Reading an antibody interface on an XRE-family HTH regulator

A single tryptophan stands out on this target's surface, beside a lysine and among several other charged side chains. The target is a transcriptional regulator with an XRE-family HTH domain, from Pseudomonadota, and the binder is an antibody Fv. Every structure and every outcome described here comes from computation, not from a laboratory measurement.

Target sequence: MPTKTHVRTYLPATQEALELMGLEIAAARKARKWSETTLAERAGISRSSVQRIERGSPKAEVGMVFELASLLGIPLFGDDRRARLASSREKAPLLPQRIRTSKPKVSDEF

Starting design, heavy chain then light chain: VH: QVQLVQSGAEVKKPGASVKVSCKASGYTFTFAIMHWVRQAPGQGLEWMGEIFLIYGTINYNEKFNTRVTMTRDTSTSTVYMELSSLRSEDTAVYYCVLVQYSESDDSLEYWGQGTTVTVSS VL: DIQLTQSPSFLSASVGDRVTITCSASTSLRILEWYQQKPGKAPKLLIYTISNLESGVPSRFSGSGSGTEFTLTISSLQPEDFATYYCHQLQTIPWTFGQGTKLEIK

A model of the two together, with the target as the first chain:
């Protein structure tokens, strides 16, 4: 009984983001005079994984993509990433732990 | 085609700061990293840090991280390196070095003429 | 940090001699460069990626090596070759340089 791999179709914006990230990784690597092999060794991944990422493959592990960008000095999520992360963490755990008769203190000052 | 022109020589007292400029003429906006390298008299070469010009991302050599500040002005194609709390051992020639991507897979490398900084009491 | 150690630190030679300078790295390198520096001038790139001759550099210069051991060779020394030579790694930051080899006329 043959098995078939599903071929995923992504939105044009997703395809563009993958291609752009791959192109920027390749350009940043070359601006450092690094080979694909040098970048792979720095990241602890295979050379074929670097090649796949630089070609914009949607099958690349996102952790590997982010690691390459970080090693090369490519800012992920812009230059305010740390501030945005802190804000996002602050909002996530605001669920009350028990029910009270008084109105909860609202962190609506956001 | 690119030329890096650095600011002129500086004489400073210990404890002062110095700000060296490096202007890239003929620079085409592209993926490029500006590095700063210094050379004390009679000594070898020492890397101080880098700034990725398109992103503004900076990496400092840990030896200098608290004393060195790098900035860029994209409108004038100029990069600055400021070294604070100067000591006599900071007496050196300071070079900017541009490494830039080209489409031919070759990297292009350019050196400024050097800026002599003398720290004396 | 990757340490680069050059040998010798000083070298005295005559015009026409074959000269070899070595660079030993504390870890395996795939990319290494050689620079020439004359007094009062910025370093000039001679060899990139271990063995590739930079444009405009005379063919008497050559680079070789792999792993942790690298060489710069000048096949027939000319008067303009008396300078200080540095090996340089840019595989990781911080960039590191050899301590230099001063090549003097005998």

Numbering runs sequentially along each chain. The tryptophan is W34. Near it on the target lie the basic residues K30, R32, K33 and R42, the acidic E24 and E41, and a small nonpolar patch around A27, A28 and G73. Residues given without a chain label belong to the target.

1. Q: What follows from F to L at heavy-chain position 31 (CDR-H1) with Y to R at heavy-chain position 101 (CDR-H3)?
A: This variant is predicted to bind much worse, so the starting design remains the best design so far. Heavy-chain F31 had packed against E24 and A27, and heavy-chain Y101 against K30 and A31; the model now finds no reliable placement for either replacement. A positive charge beside the target's K30 is a likely problem, though the two mutations cannot be separated.

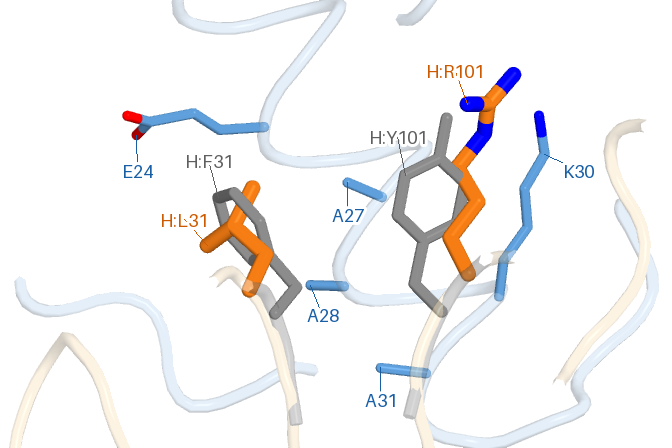
Heavy-chain F to L at position 31 and Y to R at position 101, near target E24, A27, A28, K30 and A31, with the old side chains gray, the new ones orange and the target's residues blue. In every panel, a dashed line is a polar contact in that particular model; the text goes by what most predictions agree on, which may be fewer bonds.

2. Q: And E to Q at heavy-chain position 50 (CDR-H2), again with Y to R at heavy-chain position 101?
A: Computed binding goes down sharply, and the variant is dropped. Heavy-chain E50 had formed a salt bridge with R32, and Y101 had packed on K30 and A31. Neither new residue is placed with confidence. Q carries no charge, so it probably cannot replace the pairing with R32, but R at 101 may matter as much.

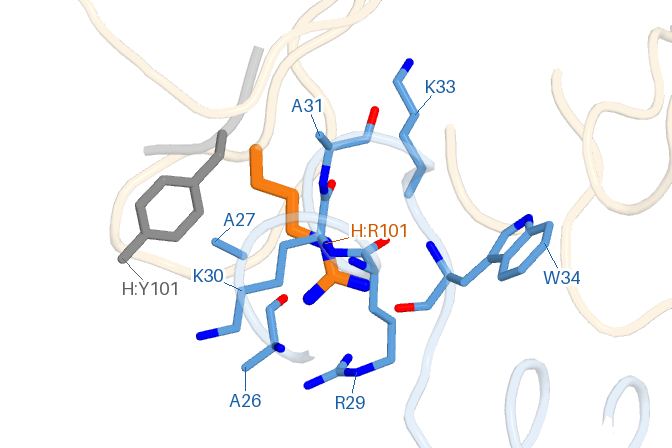
Heavy-chain Y to R at position 101, laid onto the earlier design's pose, near target K30, A31, K33 and W34.

3. Q: What do two small changes do: F to Y at heavy-chain position 52 (CDR-H2) and Y to F at heavy-chain position 101?
A: Together they are predicted to be severely damaging, and the best design so far is kept. Heavy-chain F52 had packed on A28, and Y101 on K30 and A31, but the new complex has no dependable pose. One mutation adds a hydroxyl and the other removes one; the contacts do not explain so large a drop.

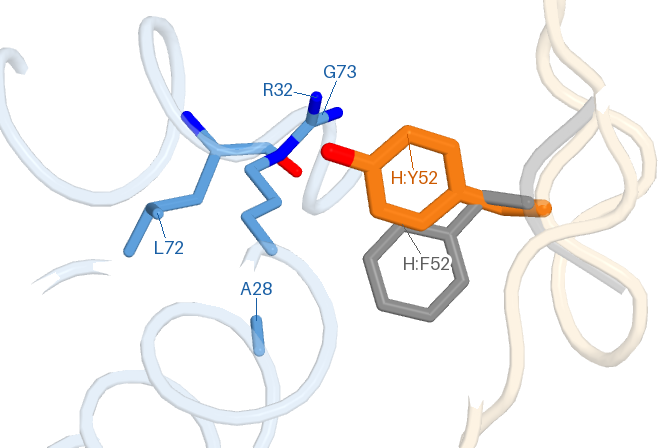
Heavy-chain F to Y at position 52, laid onto the earlier design's pose, near target A28, R32, L72 and G73.

4. Q: On the light chain, what happens with R to I at position 30 (CDR-L1) and L to D at position 90 (CDR-L3)?
A: The modelled interface deteriorates, and the variant is set aside. Light-chain R30 had packed on T37 and E41 and formed a salt bridge with E41; I30 packs on E41 and R42 without that bridge. L90 had packed on K33, with its backbone hydrogen-bonded to W34, whereas D90 makes only slight contact with R32 and W34. On the heavy chain, D105 loses its salt bridge with K30 and T57 its contacts with G73. Losing the charge pair with E41 is a plausible part of the cost.

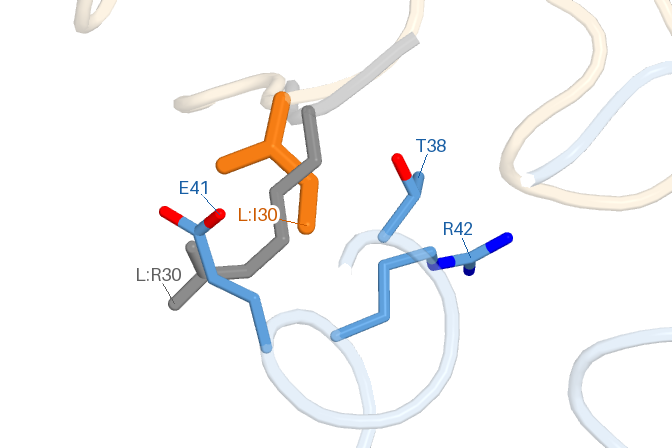
Light-chain R to I at position 30, with the old binder laid onto the new pose, near target T38, E41 and R42.

5. Q: What is the effect of F to N at heavy-chain position 31, Y to F at heavy-chain position 101 and I to P at light-chain position 93 (CDR-L3)?
A: The variant is expected to be a much weaker binder, and nothing is carried forward. The packing of heavy-chain F31 on E24 and A27 and of Y101 on K30 and A31 is no longer reliably modelled; light-chain I93 had only brushed R32 and R42. N is smaller and more polar than F, so it probably packs less well at 31, but three mutations share this result.

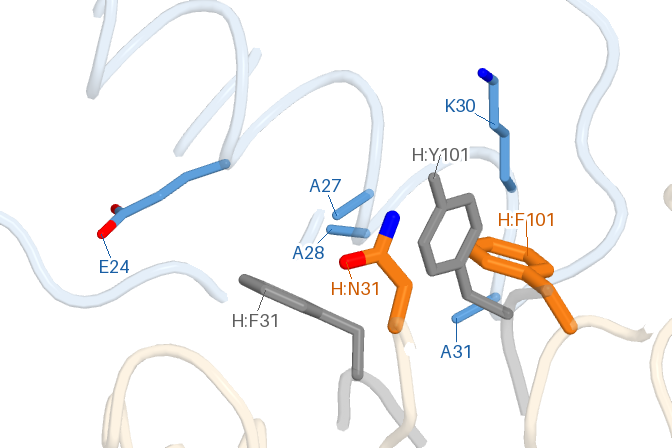
Heavy-chain Y to F at position 101 and F to N at position 31, near target E24, A27, A28, K30 and A31.

6. Q: Can charge help, with F to R at heavy-chain position 31 and S to E at heavy-chain position 107 (CDR-H3)?
A: Not according to the model: this pair is predicted to bind much worse, and the best design so far is unchanged. Heavy-chain F31 had packed on E24 and A27; S107 had packed on K33 and hydrogen-bonded through its side chain to the backbone of K30. No trustworthy pose remains. R near E24 and E near two lysines look attractive by charge alone, so charge does not account for the loss.

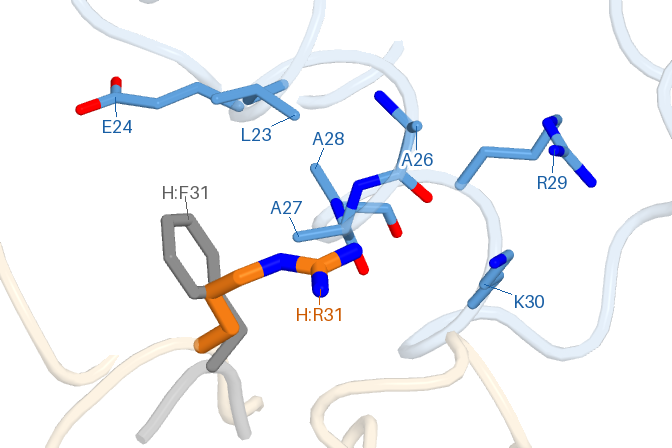
Heavy-chain F to R at position 31, laid onto the earlier design's pose, near target E24, A27, A28 and K30.

7. Q: What if Y becomes F at heavy-chain position 55 (CDR-H2) and Y becomes M at heavy-chain position 101?
A: The modelled interface deteriorates badly, and the variant is not adopted. Heavy-chain Y55 had hydrogen-bonded to E24 and packed on I74 and P75, while Y101 had packed on K30 and A31. The model cannot settle the new side chains. F lacks the hydroxyl that could bond to E24, a possible reason, but M at 101 also gives up an aromatic ring.

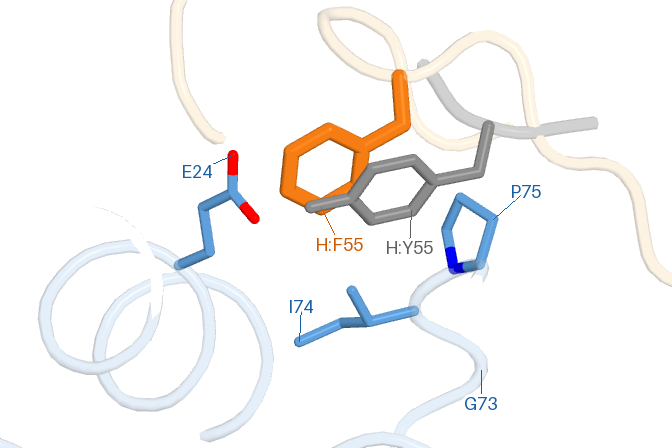
Heavy-chain Y to F at position 55, near target E24, G73, I74 and P75.

8. Q: How does the design respond to F to V at heavy-chain position 52 and I to E at light-chain position 31 (CDR-L1)?
A: The pair is predicted to be tolerated, with binding about level; it brings no gain, so the best design so far stands. Heavy-chain F52 had packed on A28, while V52 only grazes R32, L72 and G73. Light-chain I31 had packed on W34; E31 instead packs on T38 and hydrogen-bonds to S35 and T38. Heavy-chain V99 also gains packing on A31. New polar contacts may offset the lost nonpolar ones.

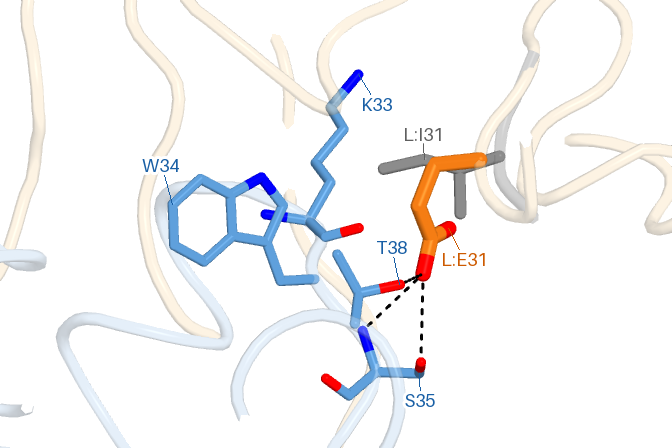
Light-chain I to E at position 31, near target K33, W34, S35 and T38.

9. Q: What comes of Q to E at position 100 and E to K at position 103 in CDR-H3, with T to S at light-chain position 92 (CDR-L3)?
A: Computed binding goes down by a wide margin, and the variant is discarded. Heavy-chain Q100 and E103 had no steady target contact, and light-chain T92 had packed on R42. None of the three replacements is confidently placed. The contacts offer no clear explanation for so large a loss.

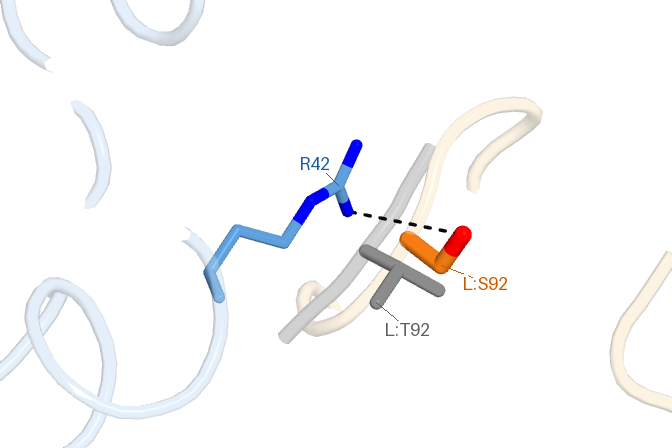
Light-chain T to S at position 92, near target R42.

10. Q: What about Y to D at heavy-chain position 55 and T to V at light-chain position 92?
A: This is predicted to be highly damaging, and the previous best is retained. Heavy-chain Y55 had hydrogen-bonded to E24 and packed on I74 and P75; light-chain T92 had packed on R42. Neither set of contacts is recovered in a convincing pose. D would bring a negative charge towards the acidic E24, a likely handicap, though V at 92 may contribute.

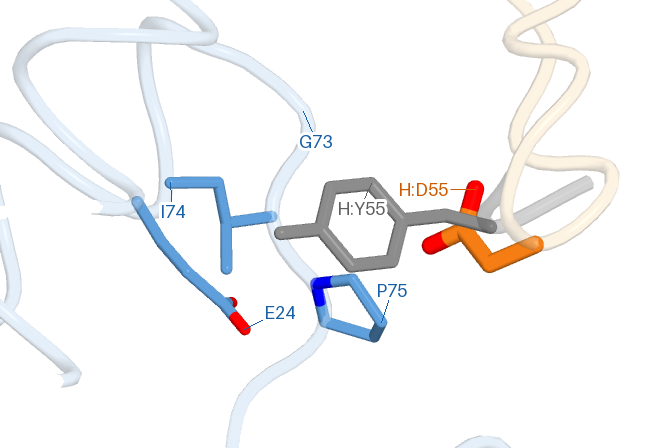
Heavy-chain Y to D at position 55, laid onto the earlier design's pose, near target E24, G73, I74 and P75.

11. Q: What do three heavy-chain mutations do together: I to Y at position 33 (CDR-H1), Y to F at position 101 and D to N at position 106 (both CDR-H3)?
A: The variant is predicted to bind better and becomes the best design so far. I33 had packed on A31 and R32; Y33 keeps both, adds A28, and hydrogen-bonds through its side chain to R32 and to the backbone of L72. F101 packs on A27 and K30, where Y101 had packed on K30 and A31. Position 106 has no steady contact before or after, and D105 loses its salt bridge with K30. The ring and hydroxyl of Y33 plausibly help, but the three mutations are not tested apart.

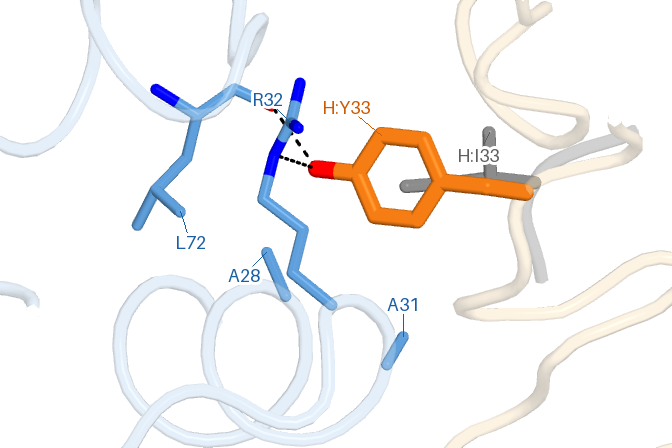
Heavy-chain I to Y at position 33, near target A28, A31, R32 and L72.

12. Q: Starting from that design, what follows F to L at heavy-chain position 101, R to H at light-chain position 30 and I to V at light-chain position 31?
A: This is expected to be a weaker binder, so all three are left behind. Heavy-chain L101 keeps A27 and K30 and adds A31, so lost contact there is not the answer. Light-chain H30 packs on T38 but drops the salt bridge with E41, and V31 keeps W34 but not T38. The whole pose shifts: heavy-chain F31 loses E24, A27 and A28, while F52 and Y55 pick up new contacts. Losing the E41 charge pair may contribute.

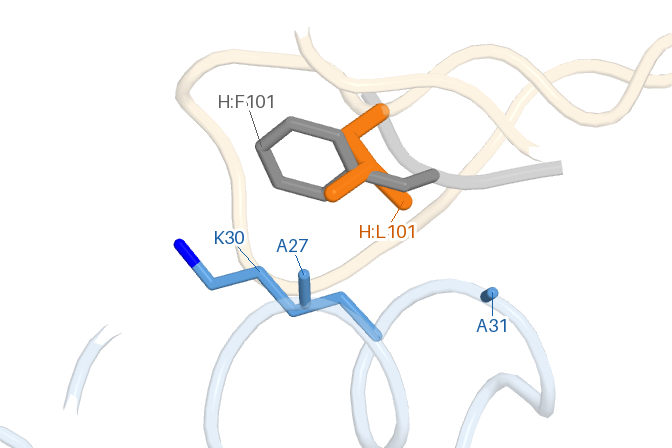
Heavy-chain F to L at position 101, near target A27, K30 and A31.

13. Q: What happens with F to L at heavy-chain position 52 and Q to Y at light-chain position 91 (CDR-L3)?
A: The modelled interface improves, and both mutations are carried forward. Heavy-chain F52 had packed on A28, L72, G73 and I74, while L52 keeps only G73. Light-chain Q91 had offered a backbone hydrogen bond to R42; Y91 retains it, packs on T38 and R42, and hydrogen-bonds to E41. Heavy-chain Y55 gains packing on E24, while light-chain I31 loses W34. The larger aromatic at 91 probably helps, though L52 is not tested alone.

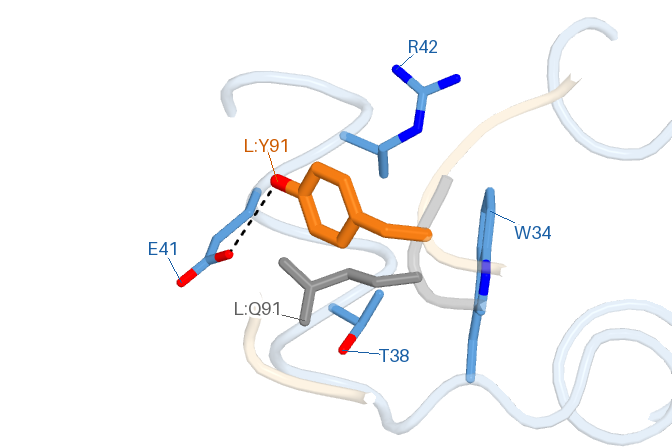
Light-chain Q to Y at position 91, near target W34, T38, E41 and R42.

14. Q: And L to G at heavy-chain position 52, with I to V at position 31 and I to Y at position 93 on the light chain?
A: Computed binding goes down steeply, and the best design so far is untouched. Heavy-chain L52 had packed on G73, whereas light-chain I31 and I93 had made only marginal contacts. No new residue has a reliable position. G has no side chain to pack with, which may matter at 52, but the light-chain mutations remain possible causes.

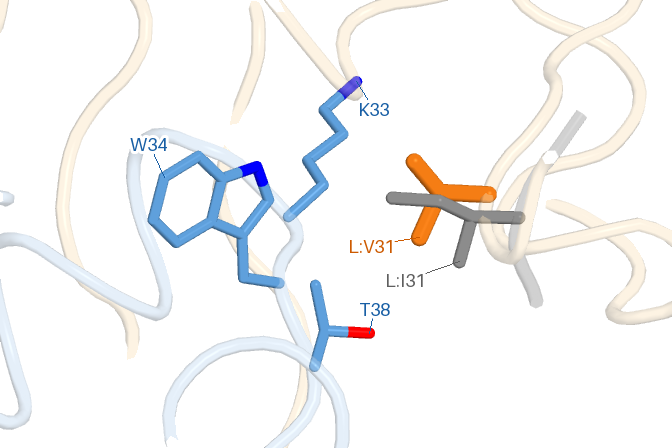
Light-chain I to V at position 31, near target K33, W34 and T38.

15. Q: What is the result of E to I at position 33 (CDR-L1) and Y to M at position 91, both on the light chain?
A: The variant is predicted to bind much worse and goes no further, even though its contacts can still be modelled. I33 still packs on K33 but loses the salt bridge that E33 made. M91 keeps T38 and the backbone hydrogen bond to R42, but loses the packing on R42 and the bond to E41. Gains by light-chain I31 on W34 and T92 on R42 do not compensate. Lost polar and charged pairing is the likely theme, shared between both positions.

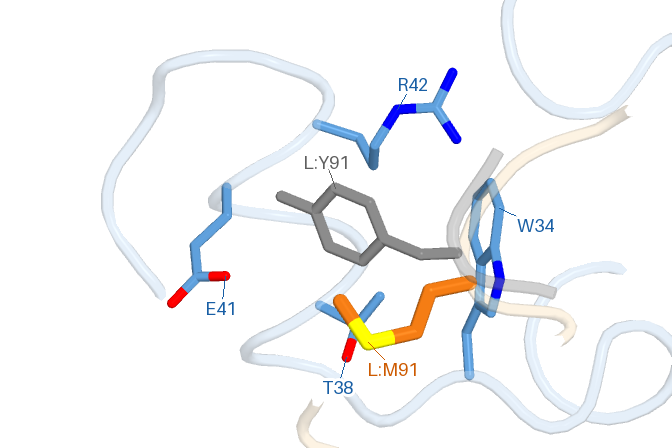
Light-chain Y to M at position 91, near target W34, T38, E41 and R42.

16. Q: What if heavy-chain position 33 goes from Y to I and light-chain position 91 from Y to Q?
A: Together these are predicted to be severely damaging, and both tyrosines stay. Heavy-chain I33 packs on A31 and R32 but loses A28 and the hydrogen bonds to R32 and the L72 backbone. Light-chain Q91 has backbone hydrogen bonds to W34 and R42, but no longer packs on T38 and R42 or bonds to E41. Heavy-chain Y55 also loses its packing on E24. Two aromatic, hydrogen-bonding side chains vanish at once, which plausibly explains the drop without ranking them.

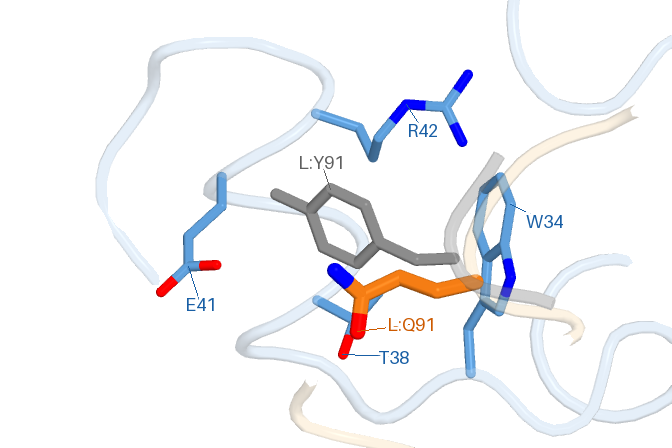
Light-chain Y to Q at position 91, near target W34, T38, E41 and R42.

17. Q: What do F to Y at heavy-chain position 101 and P to E at light-chain position 94 (CDR-L3) do?
A: The pair is predicted to be advantageous and becomes the new best. Heavy-chain F101 had packed on A27 and K30; Y101 keeps both and adds A31. Light-chain position 94 has no steady contact before or after, yet its neighbors T92 and I93 now pack on R42 and R32. The wider contact of Y101 may help, but E94 cannot be ruled out.

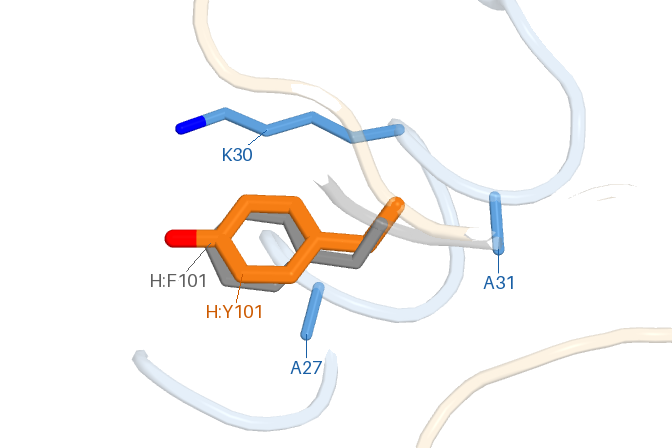
Heavy-chain F to Y at position 101, near target A27, K30 and A31.

This last variant is the overall best, predicted to bind far better than the starting design. It differs from the start by I33Y, F52L and D106N on the heavy chain and Q91Y and P94E on the light chain; heavy-chain position 101 is back to its original Y.

Final design, heavy chain then light chain: VH: QVQLVQSGAEVKKPGASVKVSCKASGYTFTFAYMHWVRQAPGQGLEWMGEILLIYGTINYNEKFNTRVTMTRDTSTSTVYMELSSLRSEDTAVYYCVLVQYSESDNSLEYWGQGTTVTVSS VL: DIQLTQSPSFLSASVGDRVTITCSASTSLRILEWYQQKPGKAPKLLIYTISNLESGVPSRFSGSGSGTEFTLTISSLQPEDFATYYCHQLYTIEWTFGQGTKLEIK

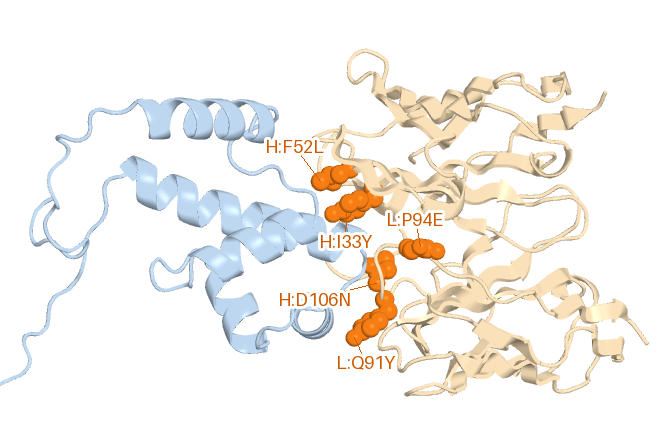
The whole final complex, with the target pale blue, the binder pale orange and the side chains that differ from the start shown as orange spheres.

What does this target want from a binder? The predictions favor tyrosine at heavy-chain 33 and light-chain 91, where it combines packing with hydrogen bonds around R32, L72 and E41. At heavy-chain 101 they favor an aromatic over the R, M or L tried; F appears in both losing and winning variants, and Y is in the final design. Heavy-chain F31 and Y55 are best kept, since every replacement tried there falls in a losing variant.

Charges should match: acids at heavy-chain 50 and light-chain 33 face R32 and K33, and a base at light-chain 30 faces E41. Heavy-chain 52 seems to want a modest nonpolar side chain: L sits in a winning variant and V in a level one, while Y and G sit in losing ones. The predictions advise against R at heavy-chain 101, D at heavy-chain 55, and giving up those charge pairs. Each mutation was tried alongside others, so these are leanings rather than rules, and the roles of heavy-chain N106 and light-chain E94, which touch nothing steadily, remain open.